Substitutions in a nanobody against a Streptomyces anti-sigma factor antagonist

The target is an anti-sigma factor antagonist from Streptomyces, possibly a single domain of the protein.

Target sequence: MTPPANPHARTRSSGRFTVVEVTGEIDLATADLLAEHLDAASRRETPDVLVDLRRVEFFDCSGLRALCRAEERARRGGGRLRLVVEGRAVRRLLVAARLTDRFPPLAEIPGEEPEFEE

Starting nanobody, numbered sequentially along the chain: QVQLQESGGGVVGPGGSLRLACAFSGRTSNIRLIAWFRQTPGEERDFVAAISAIGGDTSYGDFVEGRFTITRDNAKNTVNLQMNFLKPEDTADYYCAAFTIDPDGDADFYWGQGTQVTVSS

Predicted structure:
């Protein structure tokens, strides 16, 4: 069951992937809004979840906790959860937490063409 | 479980400096990051800085750049936040937090009780 979009999270399909798009600031006050979508996406049968962090404005350890919980749930369900990341802030946090093996970042959603800017 | 205790808060004039310390104990092998957050009355808690439990990787909130430095003393199981060029806007309760991942991969937070920093004009 997919929760309705909120100011920080929106879930959509992309082929076989469940894509959770994250926006705005993810901190202690807002991490539960992200977690709601991550929990729903990771509970699917054999989930294949992509968390799109390319447009997030801020992300801290509370966001990492939500990602770790959802990744574990996806893995226990026979699936996986991966991240789509651009920029240095989220990458630095993953390195500092020693999570790059668990969450090797992708530059884009597989099978989607980047929208050509104008 | 991890226990955290902050110290070093106080009152200082604008442009002054303070050094906060966070002592951590307990199951410290599960700690991945030690971080500082702050909270002002009526506002959300803001990320200040984080440092890896192993190595020297650091991260800072955008508003902090250049003025604060987070460091770790492995021998004492402490993390310090050196705060320079303090402004009235830096007035807040400052909290130390430990981000942990246990061997099963479960992530959690542990918090200290906070220490007050007041920058009076």
């Amino acid at each position: 069951m997919t929760p309705p979009a909120n100011p920080h999270a929106r879930t959509r399909s992309s082929g076989r992937f469940t894509v959770v798009e994250v926006t705005g600031e993810i901190d202690l006050a807002t991490a539960d809004l992200l977690a709601e979508h991550l929990d729903a996406a990771s509970r699917r049968e054999t989930p294949d979840v992509l968390v799109d962090l390319r447009r997030v404005e801020f992300f801290d350890c509370s966001g990492l906790r939500a990602l770790c919980r959802a990744e574990e749930r996806a893995r226990r369900g026979g699936g996986r959860l991966r991240l789509v990341v651009e920029g240095r802030a989220v990458r630095r946090l993953l390195v500092a937490a020693r999570l790059t093996d668990r969450f090797p970042p992708l530059a884009e959603i597989p099978g989607e063409e980047p929208e050509f800017e104008e | 479980q991890v226990q955290l205790q902050e110290s070093g808060g106080g009152v200082v004039g604008p442009g002054g400096s303070l050094r906060l310390a966070c002592a951590f104990s307990g199951r410290t092998s599960n700690i991945r990051l030690i971080a500082w957050f702050r909270q002002t009355p009526g506002e959300e808690r803001d990320f200040v800085a984080a440092i890896s439990a192993i190595g020297g990787d650091t991260s800072y909130g955008d508003f902090v750049e250049g003025r604060f430095t987070i460091t770790r003393d492995n021998a004492k199981n402490t993390v310090n936040l050196q705060m320079n060029f303090l402004k009235p806007e830096d007035t807040a309760d400052y909290y130390c937090a430990a981000f942990t991942i246990d061997p099963d991969g479960d992530a959690d937070f542990y918090w200290g009780q906070g220490t007050q920093v007041t920058v009076s004009s």

All structures and binding effects described here were computed, not measured.

Trial 1. D57I+A107D changed two loops of the starting nanobody, which served as the current lead. In CDR2, D57 had rested against target A96, while A107 in CDR3 had packed on the helical target residues R65 and C68. Once both substitutions were made, the predicted interaction was severely undermined. No reliable bound structure emerged, so neither could be singled out as the cause.

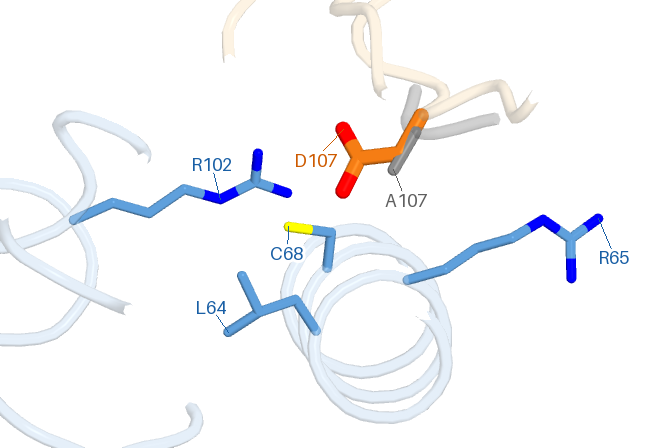
A107D laid onto the earlier pose near target L64, R65, C68 and R102, with the old side chain gray, the new one orange and target residues blue. The close-ups each come from a single predicted structure, whose polar contacts are dashed; a bond that most other predictions lack is treated as absent in the text.

Trial 2. G105Q+D106A altered adjacent CDR3 residues. The backbone of G105 had hydrogen-bonded to target R102, and D106 had sat near the like-charged target E72. The bottom line was far poorer predicted binding, with no dependable pose. Glycine permits backbone shapes that glutamine disfavors, so its loss may have outweighed any relief from charge repulsion.

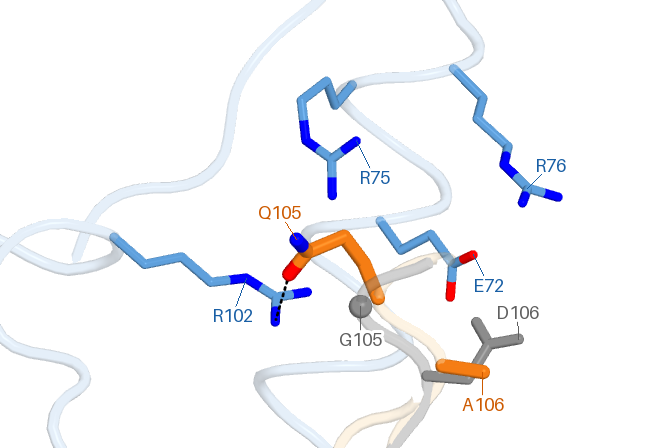
G105Q+D106A with target E72, R75, R76 and R102.

Trial 3. L33I+A107T replaced CDR1 residue L33, which had lain against target A96 and A97, and the CDR3 alanine beside target R65 and C68. As far as predicted binding went, the pair was highly detrimental, and the model could not place the nanobody with confidence. Both new side chains branch close to the backbone, which might be awkward in tightly packed sites.

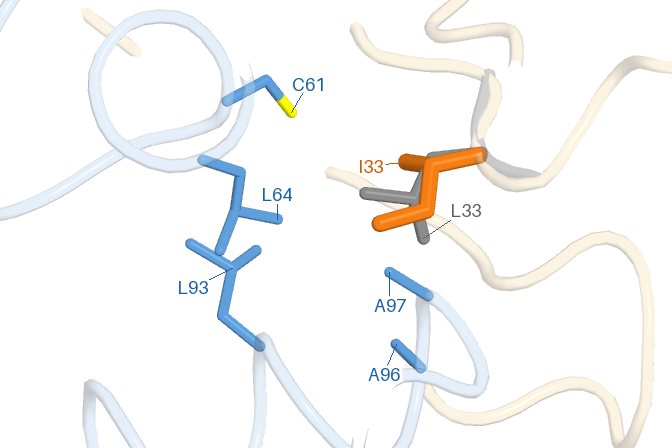
L33I superimposed on the earlier pose, near target L93, A96 and A97.

Trial 4. A107K+D108S exchanged the same alanine for lysine and removed the CDR3 aspartate that had formed a salt bridge with target R65. With these substitutions, the modelled interaction was greatly weakened and the pose became uncertain. Losing an acid and adding a base probably made the loop a poor match for a helix bearing target R65 and R69.

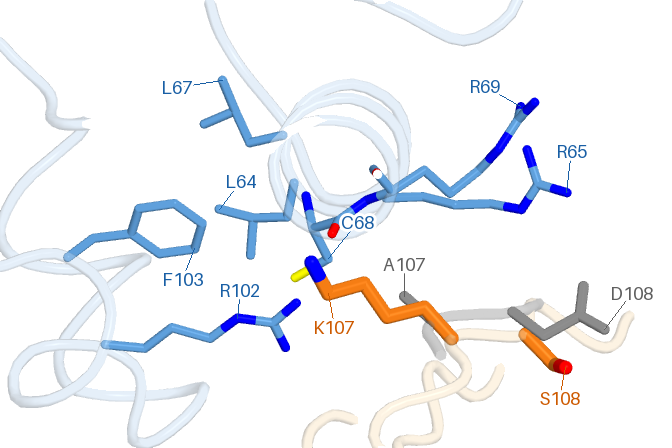
A107K+D108S laid onto the earlier pose, with target R65, C68, R69 and R102.

Trial 5. D57S alone shortened and neutralized the CDR2 residue that had touched target A96. The net result was much poorer predicted binding, without a credible complex. That contact does little to explain such a loss, though the negative charge may have mattered near the target's arginines.

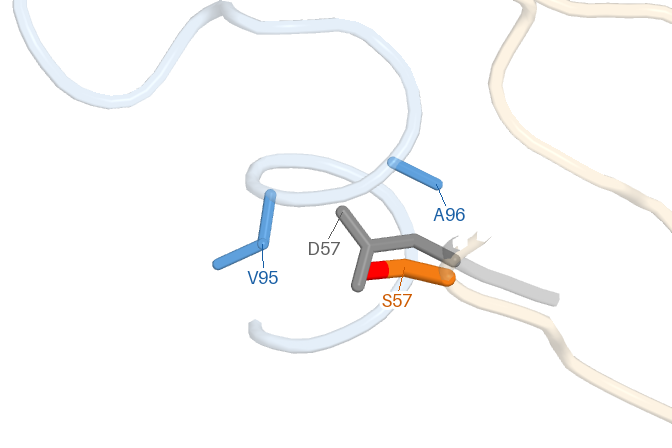
D57S beside target V95 and A96.

Trial 6. I54K+F109Q put polar side chains at two hydrophobic positions. I54 in CDR2 had leaned on target loop residue R98, and F109 in CDR3 had covered target C61, S62 and R65. For computed binding, the combination was strongly detrimental, leaving no trustworthy pose. Repulsion between lysine and R98, or the loss of nonpolar cover over C61, could have been responsible.

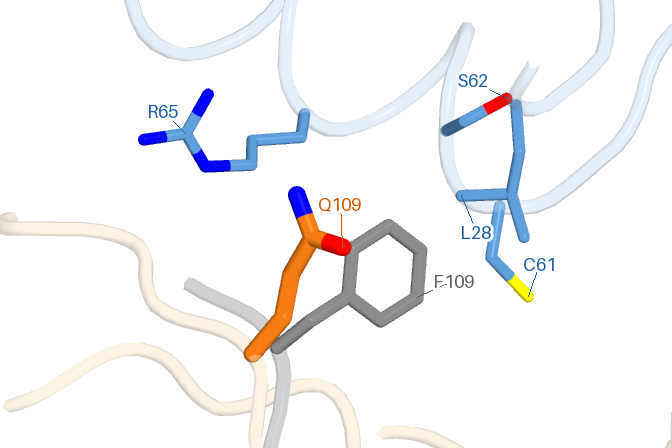
F109Q superimposed on the earlier pose, with target L28, C61, S62 and R65.

Trial 7. F99W enlarged the CDR3 aromatic that had nestled among target C61, L64, R65 and A97. Once it was made, the predicted interaction was badly undermined, and no convincing arrangement was found. The larger indole ring probably did not fit the space that phenylalanine had occupied.

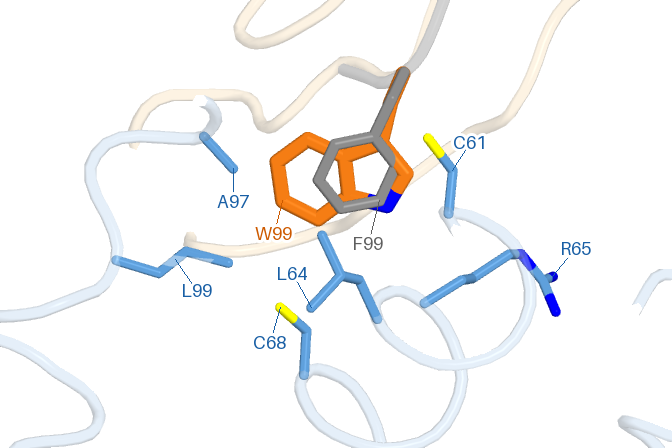
F99W laid onto the earlier pose amid target C61, L64, R65 and A97.

Trial 8. R32V+S52D changed residues facing a helix end and the following loop of the target. R32 in CDR1 had hydrogen-bonded to the backbone of target A97 and R98 and packed on A97, while S52 in CDR2 had touched target A96. The upshot was far poorer predicted binding and an unresolved pose. Valine cannot supply arginine's hydrogen bonds, and aspartate may have been costly to bury against alanine.

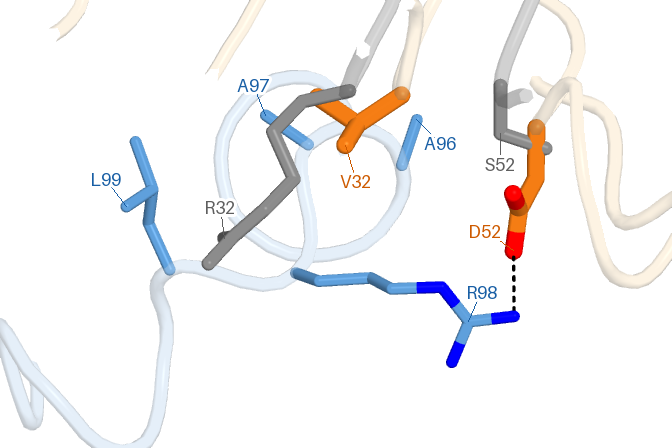
R32V+S52D with target A96, A97, R98 and L99.

Trial 9. R32I+I54K replaced that hydrogen-bonding arginine and the isoleucine resting on target R98. In terms of predicted binding, the pair was detrimental. I32 still packed on target A97 but made no hydrogen bonds, and K54 lay against R98, bringing like charges together. These changes apparently outweighed a new hydrogen bond from the binder's A107 backbone to target R69.

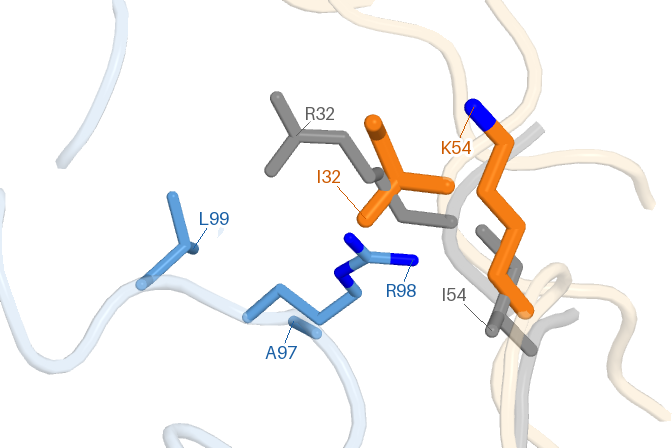
R32I+I54K near target A97, R98 and L99.

Trial 10. A35I+D106Y enlarged a CDR1 alanine that had only grazed target C61 and replaced the CDR3 aspartate near target E72. With both in place, the predicted interaction was strengthened, and this variant became the current lead. I35 packed on C61, while Y106 lay against target R69 and hydrogen-bonded to it. R69 also gained a hydrogen bond to the binder's A107 backbone and a salt bridge to its D108, although framework R45 lost contact with target L28. Fuller packing and relief of repulsion may both have contributed.

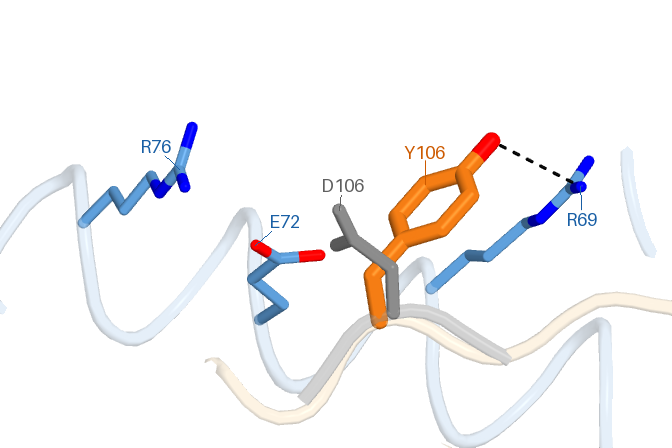
D106Y with target R69, E72 and R76.

Trial 11. R32E reversed the charge of the CDR1 residue that had bonded to the backbone of target A97 and R98. The bottom line was much poorer predicted binding than for the current lead, with no reliable pose. Glutamate might seem a natural partner for R98, but it cannot donate hydrogen bonds to backbone carbonyls, which was probably the arginine's role.

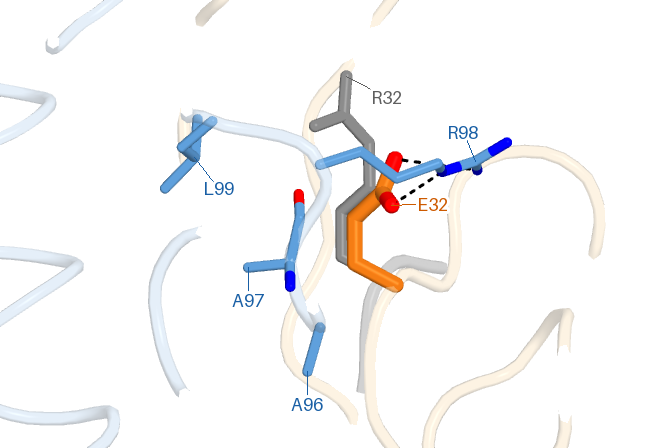
R32E near target A96, A97, R98 and L99.

Trial 12. I54E+D57E placed glutamates in CDR2, where I54 had packed on target R98 and D57 on target A96. As far as predicted binding went, the pair was beneficial, and it was carried into the current lead. E54 kept the packing and added a salt bridge to R98, while E57 stayed against A96. Better charge matching is a plausible reason, but the trial did not separate the two contributions.

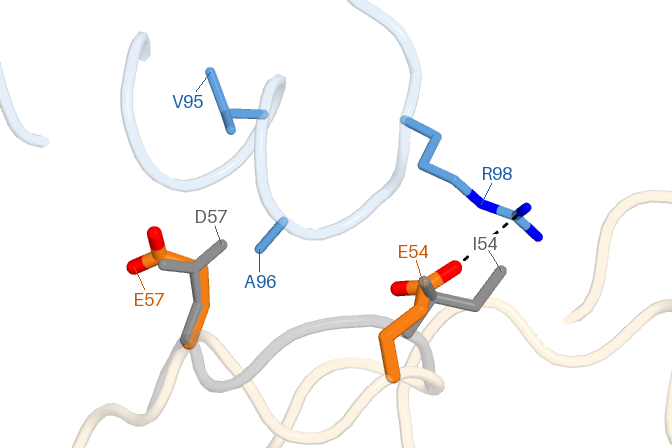
I54E+D57E with target V95, A96 and R98.

Trial 13. E54K+F109Q replaced the glutamate paired with target R98 and the phenylalanine over target C61, S62 and R65. Once these were made, the modelled interaction was severely undermined. K54 exchanged the salt bridge for a backbone hydrogen bond with R98, and Q109 kept the old contacts while adding hydrogen bonds to S62. The framework also shifted: F37 left target L28 for F58 and D60, and E44 left target A29 and approached the like-charged E25. The added hydrogen bonds seemingly could not offset the poorer charge match and altered packing.

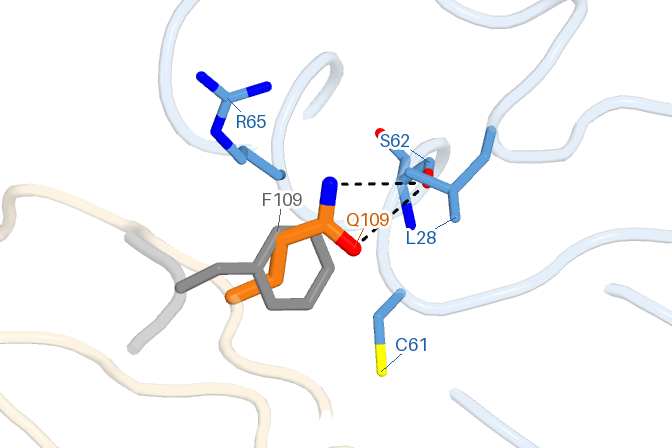
F109Q with target L28, C61, S62 and R65.

Trial 14. R32W+S52W introduced tryptophans where R32 had bonded to the backbone of target A97 and R98, close to the latter's positive charge, and S52 had touched target A96. The overall result was far poorer predicted binding, and the complex could not be modelled with confidence. Crowding around the helix end and loss of the arginine's hydrogen bonds were both possible causes.

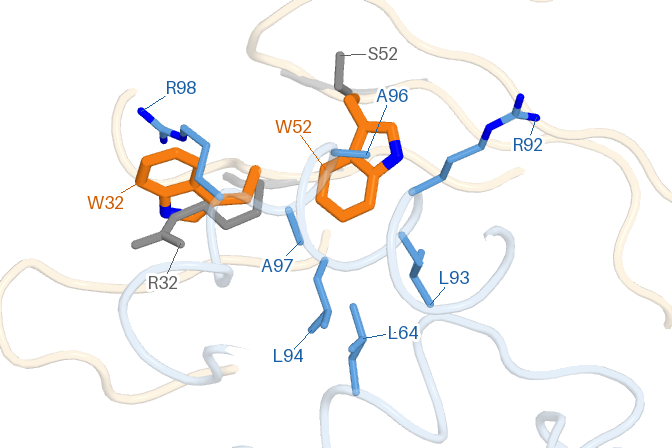
R32W+S52W laid onto the earlier pose, near target L93, A96, A97 and R98.

Trial 15. F109L put a smaller hydrophobic residue in place of the CDR3 ring that had covered target C61, S62 and R65. For predicted binding, it was beneficial, and the current lead took it up. L109 packed on C61 and R65 but no longer on S62. Elsewhere, the binder's F37 reached C61 and its E57 formed a salt bridge with target R92. Leucine may have let the surfaces settle together while keeping the site nonpolar.

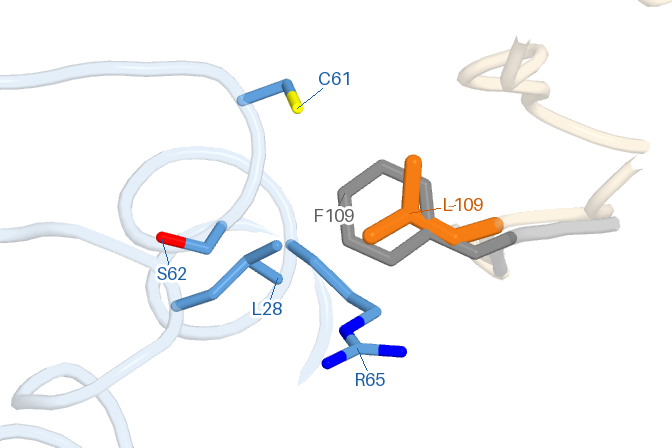
F109L with target L28, C61, S62 and R65.

Trial 16. E54Y replaced the CDR2 glutamate that had formed a salt bridge with target R98. After this substitution, the predicted interaction was roughly preserved, and the current lead kept E54. Y54 packed on R98, and the binder's S52 gained a hydrogen bond to the backbone of target A96, while its E57 lost the bridge to target R92. These gains and losses apparently balanced, suggesting that neither salt bridge was indispensable.

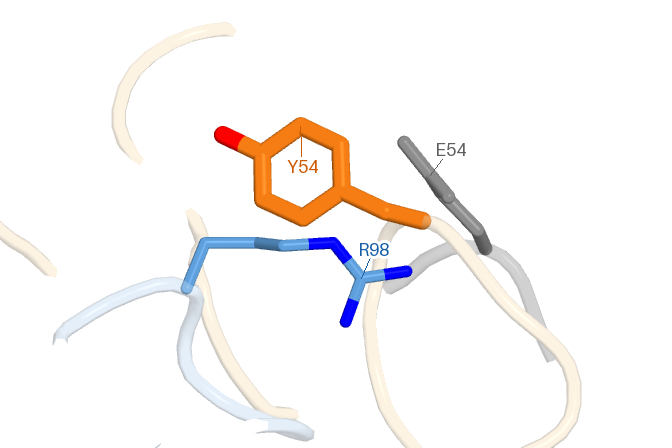
E54Y beside target R98.

Trial 17. F99S removed the CDR3 ring that had packed on target C61, L64 and R65. The bottom line was much poorer predicted binding, without a dependable pose. Serine probably left a hydrophobic space unfilled. Together with F99W, this suggested that the site needs a side chain close to phenylalanine in size.

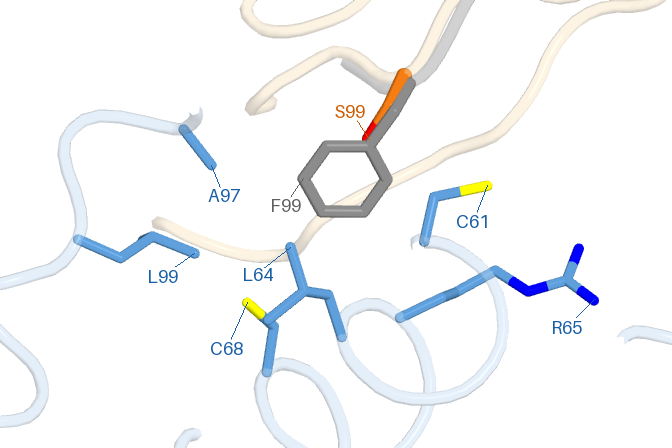
F99S superimposed on the earlier pose amid target C61, L64, R65 and A97.

Trial 18. S52A removed the hydroxyl from the CDR2 residue touching target A96. As far as predicted binding went, it was essentially neutral and was not carried forward. A52 packed on A96 as serine had, so small size probably mattered more than the hydroxyl. That would also fit the losses in variants carrying aspartate or tryptophan here, though both included another substitution.

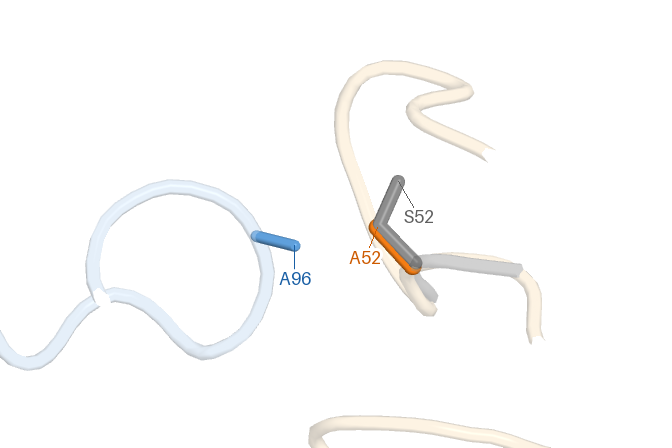
S52A beside target A96.

The best design was the one from trial 15, carrying A35I+I54E+D57E+D106Y+F109L. Its predicted binding was far better than that of the starting nanobody, and its interface was modelled with confidence.

Final sequence: QVQLQESGGGVVGPGGSLRLACAFSGRTSNIRLIIWFRQTPGEERDFVAAISAEGGETSYGDFVEGRFTITRDNAKNTVNLQMNFLKPEDTADYYCAAFTIDPDGYADLYWGQGTQVTVSS

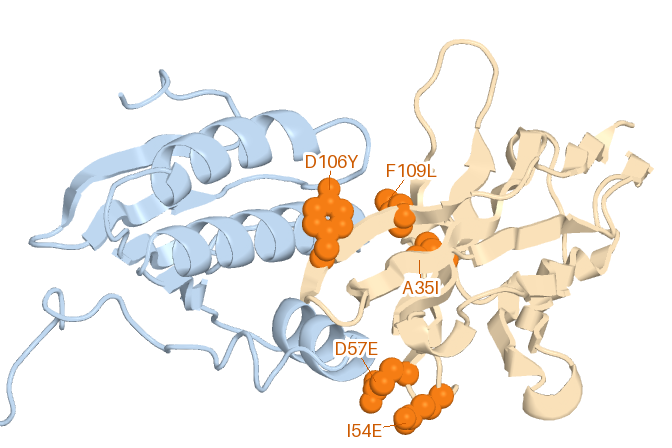
The whole final complex, with the target pale blue, the binder pale orange and the side chains that differ from the start as orange spheres.

The predictions favor a binder with well-fitted hydrophobic side chains around target C61, L64 and R65. That means phenylalanine at binder position 99, rather than tryptophan or serine, and leucine at 109, supported by I35 and F37. At the target's A96 to R98 stretch, they favor R32 for its backbone hydrogen bonds, L33 for packing, and a small serine or alanine at 52.

The target's arginines appear best met by acidic or aromatic residues: glutamate or tyrosine at binder position 54 for R98, glutamate at 57 near R92, and Y106 with D108 for R69. The predictions also favor keeping the small binder residues G105 and A107, whose backbones bond to target R102 and R69, although each was only changed alongside another residue. The main things to avoid are replacing R32, resizing F99 and putting serine at 57. Paired substitutions also argue, less directly, against lysine at 54 or 107, glutamine at 109, and bulk or charge at 52.